Nanobody substitutions against a Thalassoglobus MarR family protein

The target is a MarR family protein from Thalassoglobus: MKSEYSEFVDTLTALNRTSRQFISEQYSEWNAVSESAAVLLKLLANEGTEQWTQTKLAQEMCVSESSLCTLIERLRGEQLLHRERDAIDRRKTRLTLTPQGHLAAEQISLTDRKIEATLQKHLSNEAKISLVDACQSLLDACKKSQLDGDLTRRAA

The starting nanobody, numbered sequentially along its chain, is: QVQLVESGGGLVQAGGSLRLSCVVSGSTFSKYAYGWYRQAPGKQRELVAAITNAGLTRYVDSVKGRFTISKDNAKKTVYLQMNSLKPEDTADYFCNLFNLFRARYQVWGQGTQVTVSS

Backbone model:
Amino acid sequence: MKSEYSEFVDTLTALNRTSRQFISEQYSEWNAVSESAAVLLKLLANEGTEQWTQTKLAQEMCVSESSLCTLIERLRGEQLLHRERDAIDRRKTRLTLTPQGHLAAEQISLTDRKIEATLQKHLSNEAKISLVDACQSLLDACKKSQLDGDLTRRAA
Amino acid sequence: QVQLVESGGGLVQAGGSLRLSCVVSGSTFSKYAYGWYRQAPGKQRELVAAITNAGLTRYVDSVKGRFTISKDNAKKTVYLQMNSLKPEDTADYFCNLFNLFRARYQVWGQGTQVTVSS
Repeated sequence: MKSEYSEFVDTLTALNRTSRQFISEQYSEWNAVSESAAVLLKLLANEGTEQWTQTKLAQEMCVSESSLCTLIERLRGEQLLHRERDAIDRRKTRLTLTPQGHLAAEQISLTDRKIEATLQKHLSNEAKISLVDACQSLLDACKKSQLDGDLTRRAA
Repeated sequence: QVQLVESGGGLVQAGGSLRLSCVVSGSTFSKYAYGWYRQAPGKQRELVAAITNAGLTRYVDSVKGRFTISKDNAKKTVYLQMNSLKPEDTADYFCNLFNLFRARYQVWGQGTQVTVSS
């Protein structure tokens, strides 16, 4: 049986590791927040996302629901978001940012623009557009596989 | 020990201006976010304006265009410039220091009274 080495997987893994460390370092100067917390705060700052289920939030963030639950409780304890029962269906929980949470999300977005400006000098605009499109396609594929459970069945 | 001392309050006629100051000691001033809150008699304390450690500002709708929050890192001071004052702006004004991403950590000043007469 023949096994093939994949430069694509190795490059993607190395980029993920390196970029996460770089972003974390940029955040540590201005933002004492994990990458997952930054993503959640930014998502909740968008109008309409407070209607999302925890399942949809976890899918969008590419994290498990249990990890998301832990993150939500931490940010609530830091007074960055509220958990409220839905007015119509009291079994549902709505997530909204506090005023401090909105400020935090805005500052994270400013930091993201600084990170982008730093990295943009290494890519042409054409390369940036092509990369974003390709990454979005891969992200959609990963989300679909998690939703269908295909990765879990193949990993077992 | 972090301490916040407000000043600049007083009595002013409607349409007038005041500048509140909040001097911060005992901390790395640039690390934190700051807010001005106010509390009128019989009401709960409400956020008026905030400024983050990166300089982003946010205002409650009732003061937008009239109030400006700013800071001076060298003087370790947070300001609230209040223009076009109205009688409904009458309140105790409190300076607040908070950690933006751990907002449970907060420090409060003793407050300064602003009274706007008609």

All structures and outcomes here are computed predictions, and none has been tested by experiment.

1. N53D/F101Y/A103P makes the nanobody more likely to bind, by the model. In CDR3, Y101 keeps the phenylalanine's contacts with target N31, V33, A104 and I108 and exchanges A32 for Y27. P103 gives up a backbone hydrogen bond to target E78 but lies against E78, L80 and Q100. In CDR2, D53 hydrogen bonds to target N31 instead of W30 and Q107, while binder K31 gains contact with target W30 and N31. Proline may also stiffen the loop, but the contributions cannot be separated. This variant becomes the baseline.

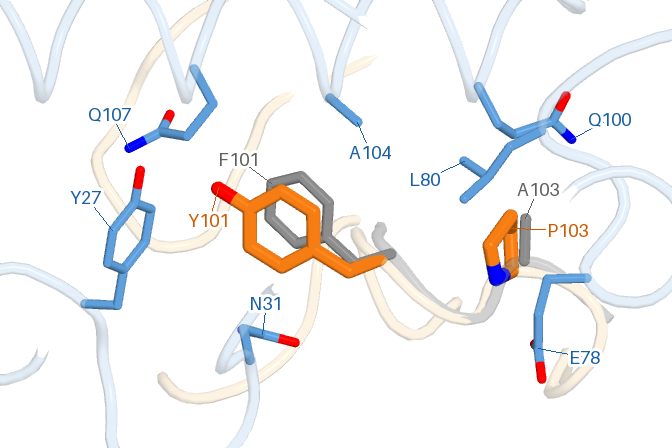
F101Y and A103P near target Y27, N31, E78 and L80, with old side chains gray, new ones orange and target residues blue. In every panel, a dashed line is a polar contact in that particular model; the description keeps to bonds found in a majority of the models.

2. T52I/A54N/R104H is expected to hurt badly, and the variant has no reliable placement on the target. In the baseline, T52 of CDR2 hydrogen bonds to target Q107, A54 only grazes that glutamine, and R104 of CDR3 pairs its backbone with that of target E78. Isoleucine lacks threonine's hydroxyl, which is one plausible cause.

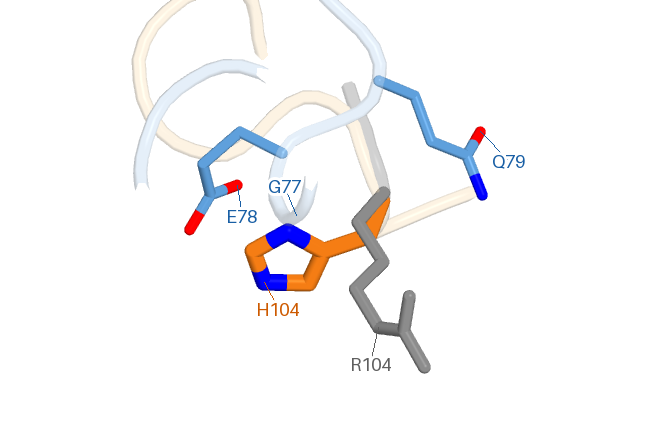
R104H beside target G77, E78 and Q79, with the variant laid onto the earlier design's pose.

3. With L56P/Y101F, predicted binding is much weaker. P56 keeps the leucine's contacts with target E106 and Q107 and adds L110, though proline may strain CDR2. F101 stays against target V33, A104 and I108 but trades Y27 and N31 for W30, and binder K31 loses its hold on target W30 and N31. The tyrosine hydroxyl may help orient the ring toward the polar edge of this patch.

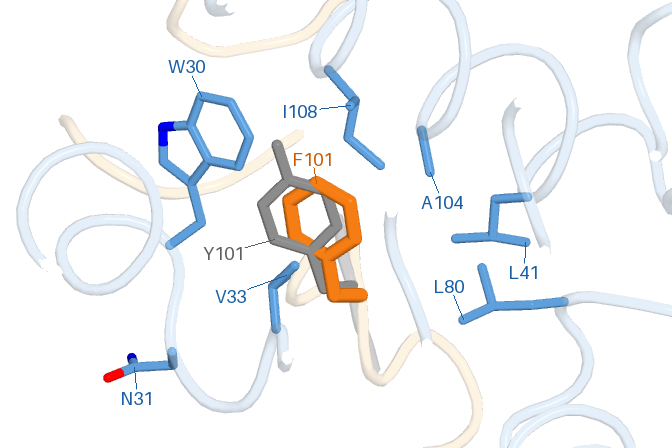
Y101F among target W30, N31, V33, A104 and I108.

4. R102E/R104K leaves predicted binding about the same. Both CDR3 positions still touch target E78, and K104 keeps the backbone hydrogen bond while losing contact with target Q79. E102 brings a negative charge close to target E78 with no evident net cost, which suggests that this spot is fairly tolerant of charge. The baseline is unchanged.

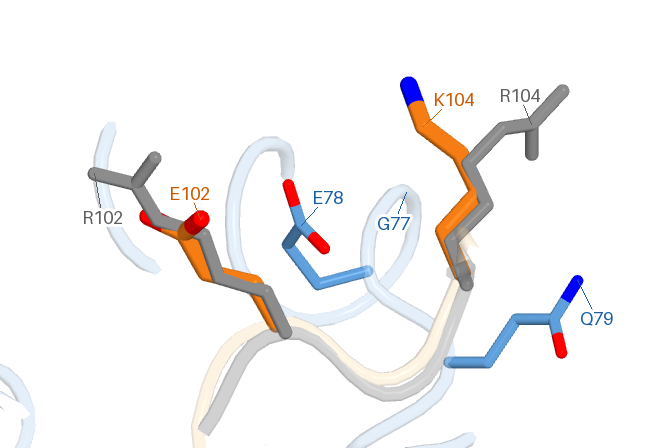
R102E and R104K beside target G77, E78 and Q79.

5. L56D/T57N/N99S is far less likely to bind, by the model, and yields no trustworthy complex. In the baseline, T57 only brushes target E106, as N99 does target W30 and N31. L56 rests on target E106 and Q107, so an aspartate there would replace hydrocarbon packing with a charge beside a glutamate, a possible source of the damage.

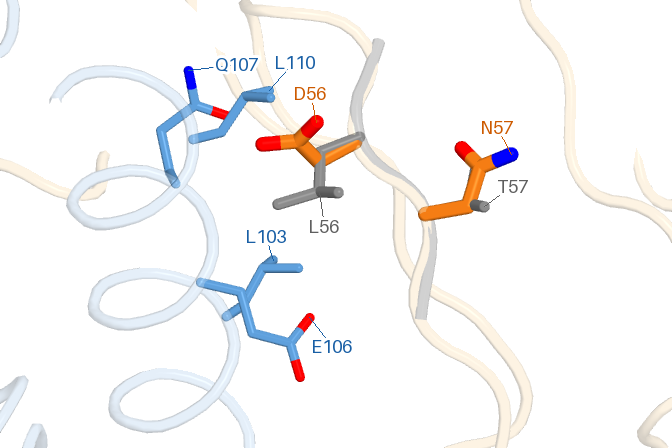
L56D and T57N near target L103, E106, Q107 and L110, overlaid on the earlier design's pose.

6. A54P/R58N/Y101S is expected to hurt severely, and the binding geometry becomes uncertain. The baseline's R58, in CDR2, lies on target H102 and L103 and forms a salt bridge with E106, which asparagine cannot do. Serine is also much too small to cover the surface under binder Y101. Either loss, or the proline in CDR2, could be responsible.

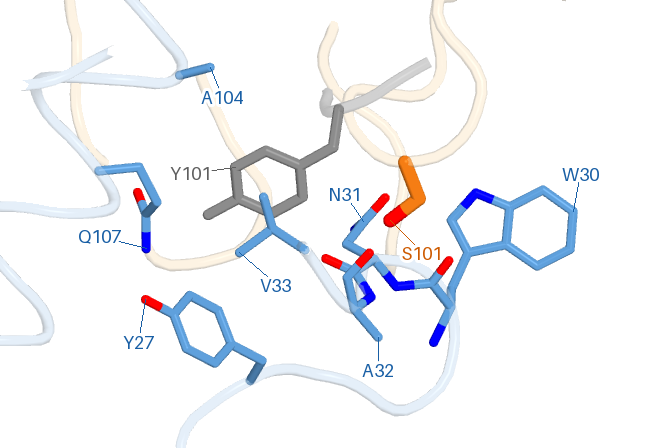
Y101S near target Y27, N31, V33 and A104, superimposed on the earlier design's pose.

7. N99Y/L100V gives stronger predicted binding. Y99 settles against target W30 and N31, which the asparagine hardly reached. The shorter V100 keeps target L103 and lets go of A104 and Q107, but the backbones of binder V100 and Y101 now hydrogen bond to target N31, replacing the bond from binder K31. Y101 also gains target A32 and Q107. An aromatic ring with a smaller neighbor seems to seat CDR3 more closely, and both substitutions enter the baseline.

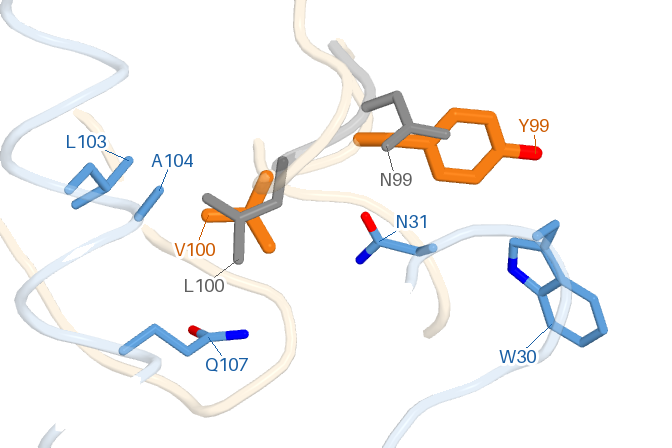
N99Y and L100V with target W30, N31, L103, A104 and Q107.

8. Predicted binding is far weaker for T52L/R102K/Q106L, which cannot be placed with confidence. In the baseline, T52 hydrogen bonds to target Q107, and binder Q106, in CDR3, does so to target Q79. A leucine side chain can make neither bond. Those losses seem likelier causes than R102K, which preserves the positive charge beside target E78.

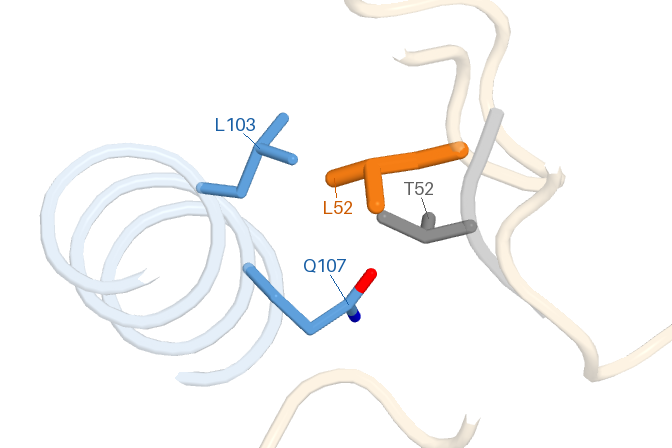
T52L beside target L103 and Q107.

9. D53N/Y99D/V100L makes binding much less likely, by the model. N53 loses the hydrogen bond that D53 now makes to target Q107, and D99 has no stable contact where the tyrosine covered target W30 and N31. L100 regains target A104 and Q107, yet binder Y101 loses target Y27 and its backbone bond to N31. The extra leucine packing apparently cannot make up for a looser grip around target N31.

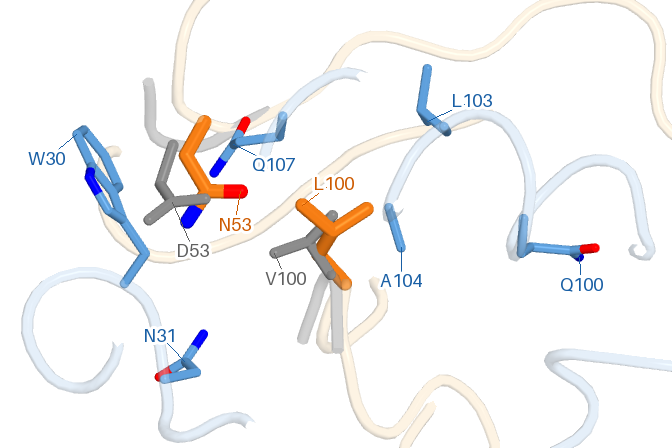
V100L and D53N with target W30, N31, L103, A104 and Q107.

10. R58Y/Y99F/R104D is expected to help. Y58 gives up the salt bridge to target E106 and lies on target P99 and L103, a nonpolar surface suited to a ring. F99 keeps target W30 and N31, so that packing needs no hydroxyl. D104 loses the arginine's salt bridge to target E78 but retains the backbone hydrogen bond and touches target Q79, as binder P103 now does. Binder V100 also reaches target A104. Better packing may outweigh the lost charge pairs, and this variant is the new baseline.

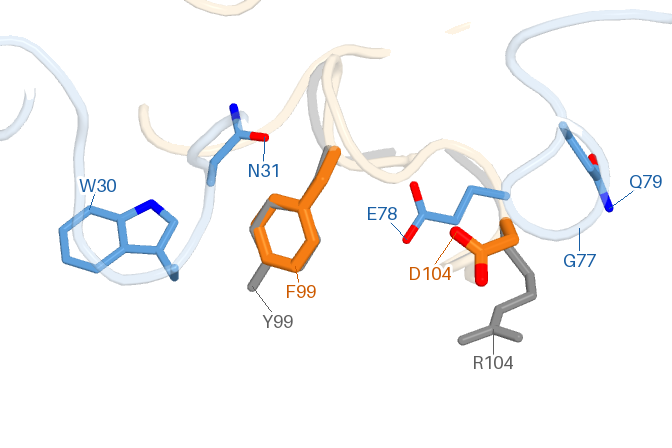
R104D and Y99F with target W30, N31, E78 and Q79.

11. T52V/Y101G has much weaker predicted binding, with no dependable pose. Valine mimics threonine's shape but lacks the hydroxyl for bonding to target Q107. Glycine removes the ring that spans from target Y27 and V33 to the helix carrying A104 and I108. Both are plausible losses, and this variant cannot tell them apart.

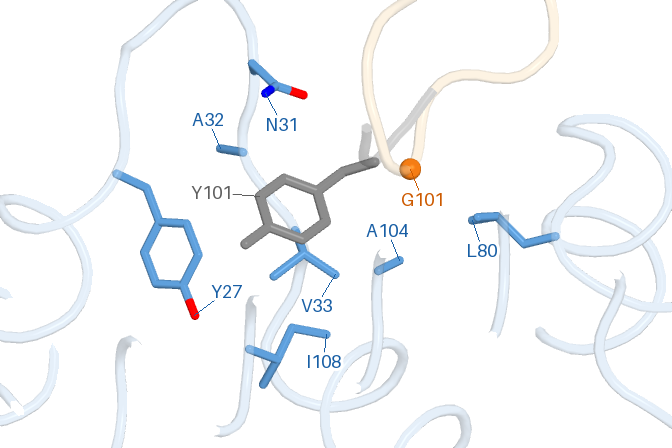
Y101G near target Y27, V33, A104 and I108, laid onto the earlier design's pose.

12. A54L/Y101T/D104E is expected to hurt greatly. L54 adds contact with target L110, but T101 retains only target V33 from the tyrosine's broad footprint. E104 loses the backbone bond to target E78 and puts its carboxylate near that glutamate, while binder R102 loses its salt bridge there. CDR3 thus appears loosened at both of its anchoring points.

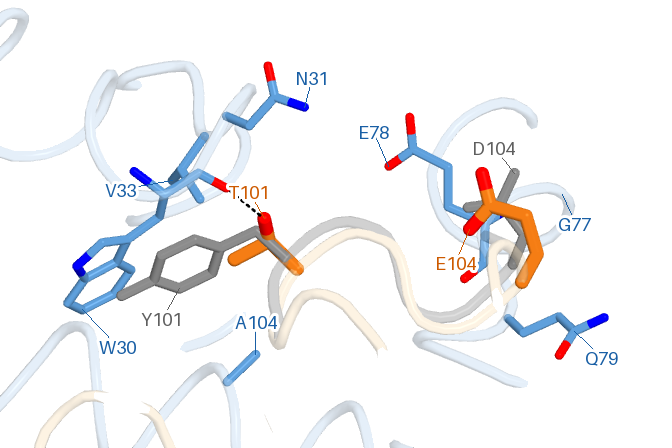
Y101T and D104E with target N31, V33, E78, Q79 and A104.

13. Y58H/F99W is less likely to bind, by the model. The smaller, more polar H58 holds target L103 but no longer reaches P99. W99 touches target W30 and N31 just as phenylalanine does, so its bulk wins no new partner, and binder V100 slips off target A104. Either loss of packing could explain the decline.

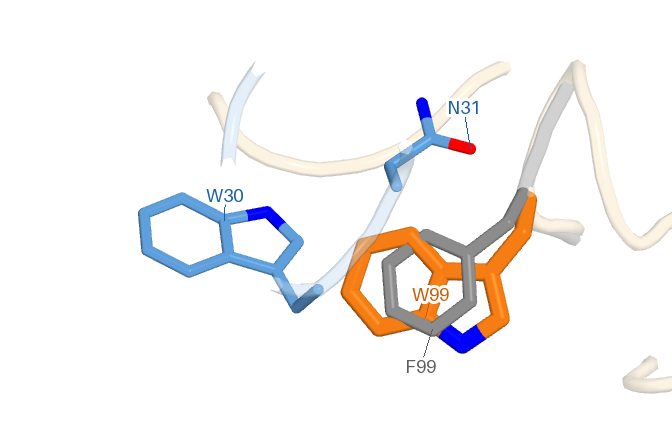
F99W against target W30 and N31.

14. For L56V/F99N/Y101F, predicted binding is far weaker. V56 preserves the leucine's contacts, but N99 only skims target W30 and N31. F101 again exchanges target Y27 and N31 for W30, and its backbone bond to N31 disappears. Farther along CDR3, D104 and Q106 lose their hydrogen bonds to target E78 and Q79, suggesting that the disturbance spreads through the loop.

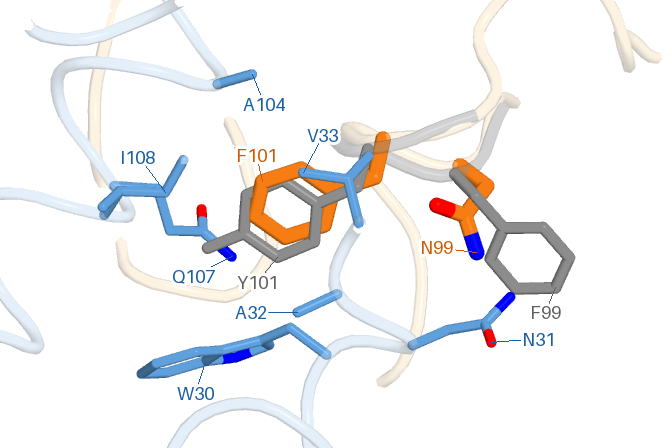
Y101F and F99N among target W30, N31, V33, A104 and I108.

15. F98T/F99G is expected to hurt heavily, and no convincing complex emerges. The baseline's F98 rests on target Q100, and its F99 on target W30 and N31. Removing both rings takes away that packing surface, and glycine may also leave CDR3 too flexible to hold its shape.

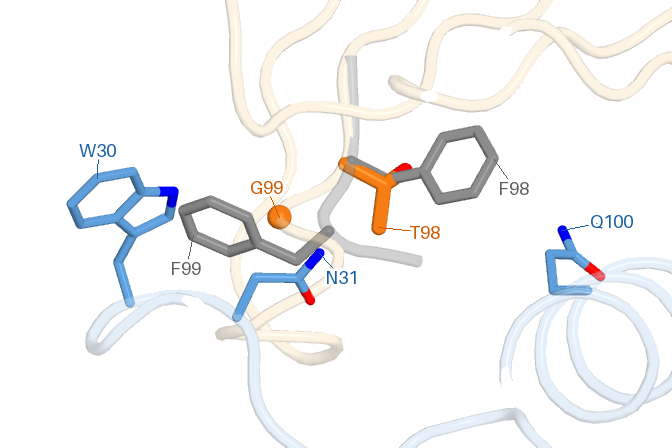
F98T and F99G near target W30, N31 and Q100, overlaid on the earlier design's pose.

16. D53E/Y101G/R102K is much less likely to bind, by the model. K102 preserves the salt bridge to target E78, but the longer E53 loses the hydrogen bond to target Q107. G101 makes only a backbone bond with target N31, and binder K31 and F99 both leave target W30. The missing ring is probably the main cost, although it is not tested alone.

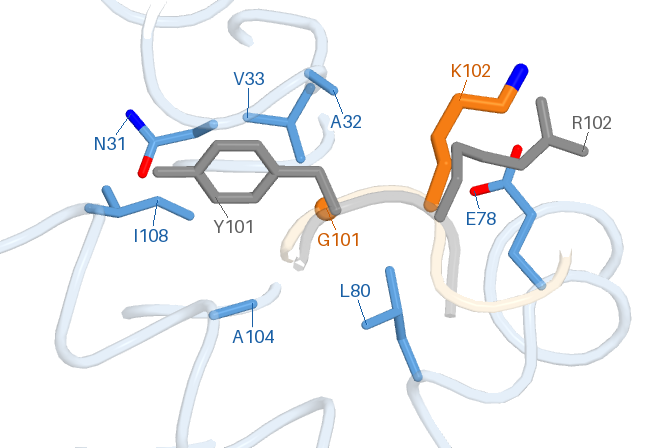
Y101G and R102K with target N31, V33, E78, A104 and I108.

17. Y101W/D104V gives far weaker predicted binding. Tryptophan covers much of the tyrosine's site and hydrogen bonds to the backbone of target W30, but loses target Y27, A32 and the backbone bond to N31. V104 touches target Q79 without engaging E78, and binder Q106 loses its bond to target Q79. The larger ring, the branched valine or both may shift the loop out of position.

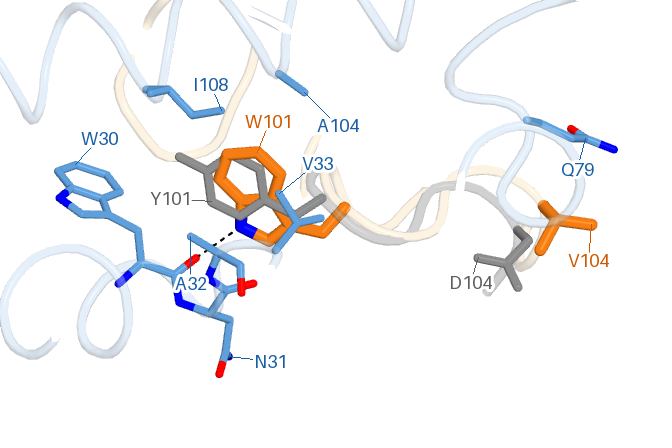
Y101W and D104V with target W30, N31, V33, Q79 and I108.

18. F99N/D104G is expected to hurt. Here N99 hydrogen bonds to target W30 and N31, and G104 keeps the backbone bond to target E78 while losing the packing there. Although CDR1 and CDR2 gain contacts, binder Y101 loses target A32 and its bond to N31, and binder R102 loses its salt bridge. The new polar contacts seem not to repay these losses, and the baseline stands.

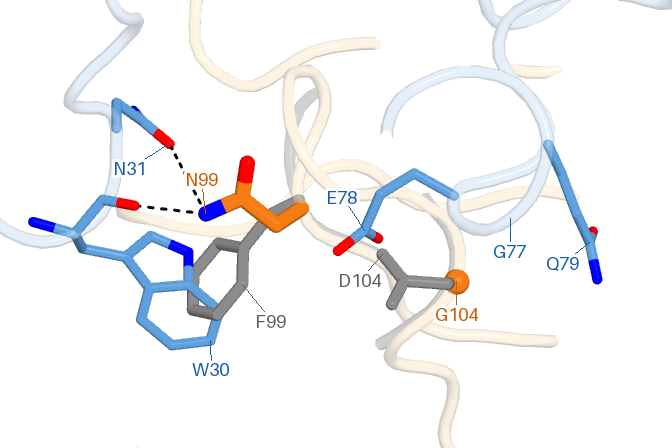
F99N and D104G with target W30, N31, E78 and Q79.

The best design is variant 10, which carries N53D/R58Y/N99F/L100V/F101Y/A103P/R104D relative to the start. Its interface is modelled with confidence, and its predicted binding is far stronger than the starting nanobody's.

Its sequence is: QVQLVESGGGLVQAGGSLRLSCVVSGSTFSKYAYGWYRQAPGKQRELVAAITDAGLTYYVDSVKGRFTISKDNAKKTVYLQMNSLKPEDTADYFCNLFFVYRPDYQVWGQGTQVTVSS

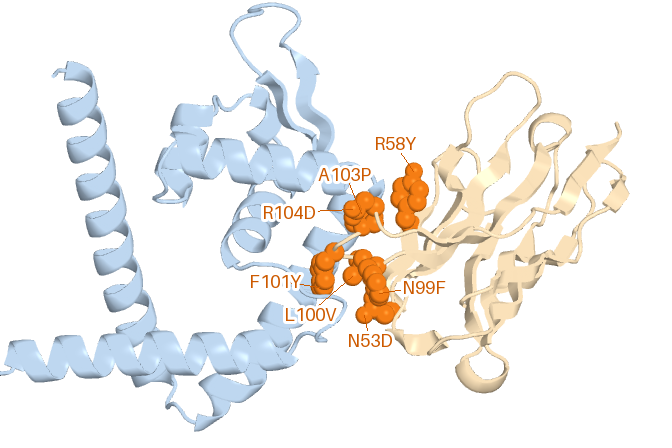
The final complex, with the target pale blue, the binder pale orange and side chains that differ from the start as orange spheres.

Because substitutions always come in groups here, preferences at single positions are inferences. The predictions most consistently favor tyrosine at binder position 101, bridging the target's loop at Y27 and N31 to V33 and its helix at A104, Q107 and I108. Every variant that replaces it, even with phenylalanine or tryptophan, fares far worse. Around it they favor a retained F98, phenylalanine or tyrosine at 99 against target W30, a compact valine at 100, and proline at 103 against target E78 to L80. At binder 104 the backbone hydrogen bond to target E78 seems to matter more than charge: arginine, lysine and aspartate are all accommodated, whereas the glutamate and valine variants lose the bond and the glycine variant loses the packing.

In CDR2, the predictions favor the short polar T52 and D53 for hydrogen bonding to target Q107, leucine at 56 beside target E106, and tyrosine at 58 on target P99 and L103. They argue against aliphatic replacements for binder T52, proline or aspartate at 56, and small or charged residues in place of the aromatic rings of CDR3.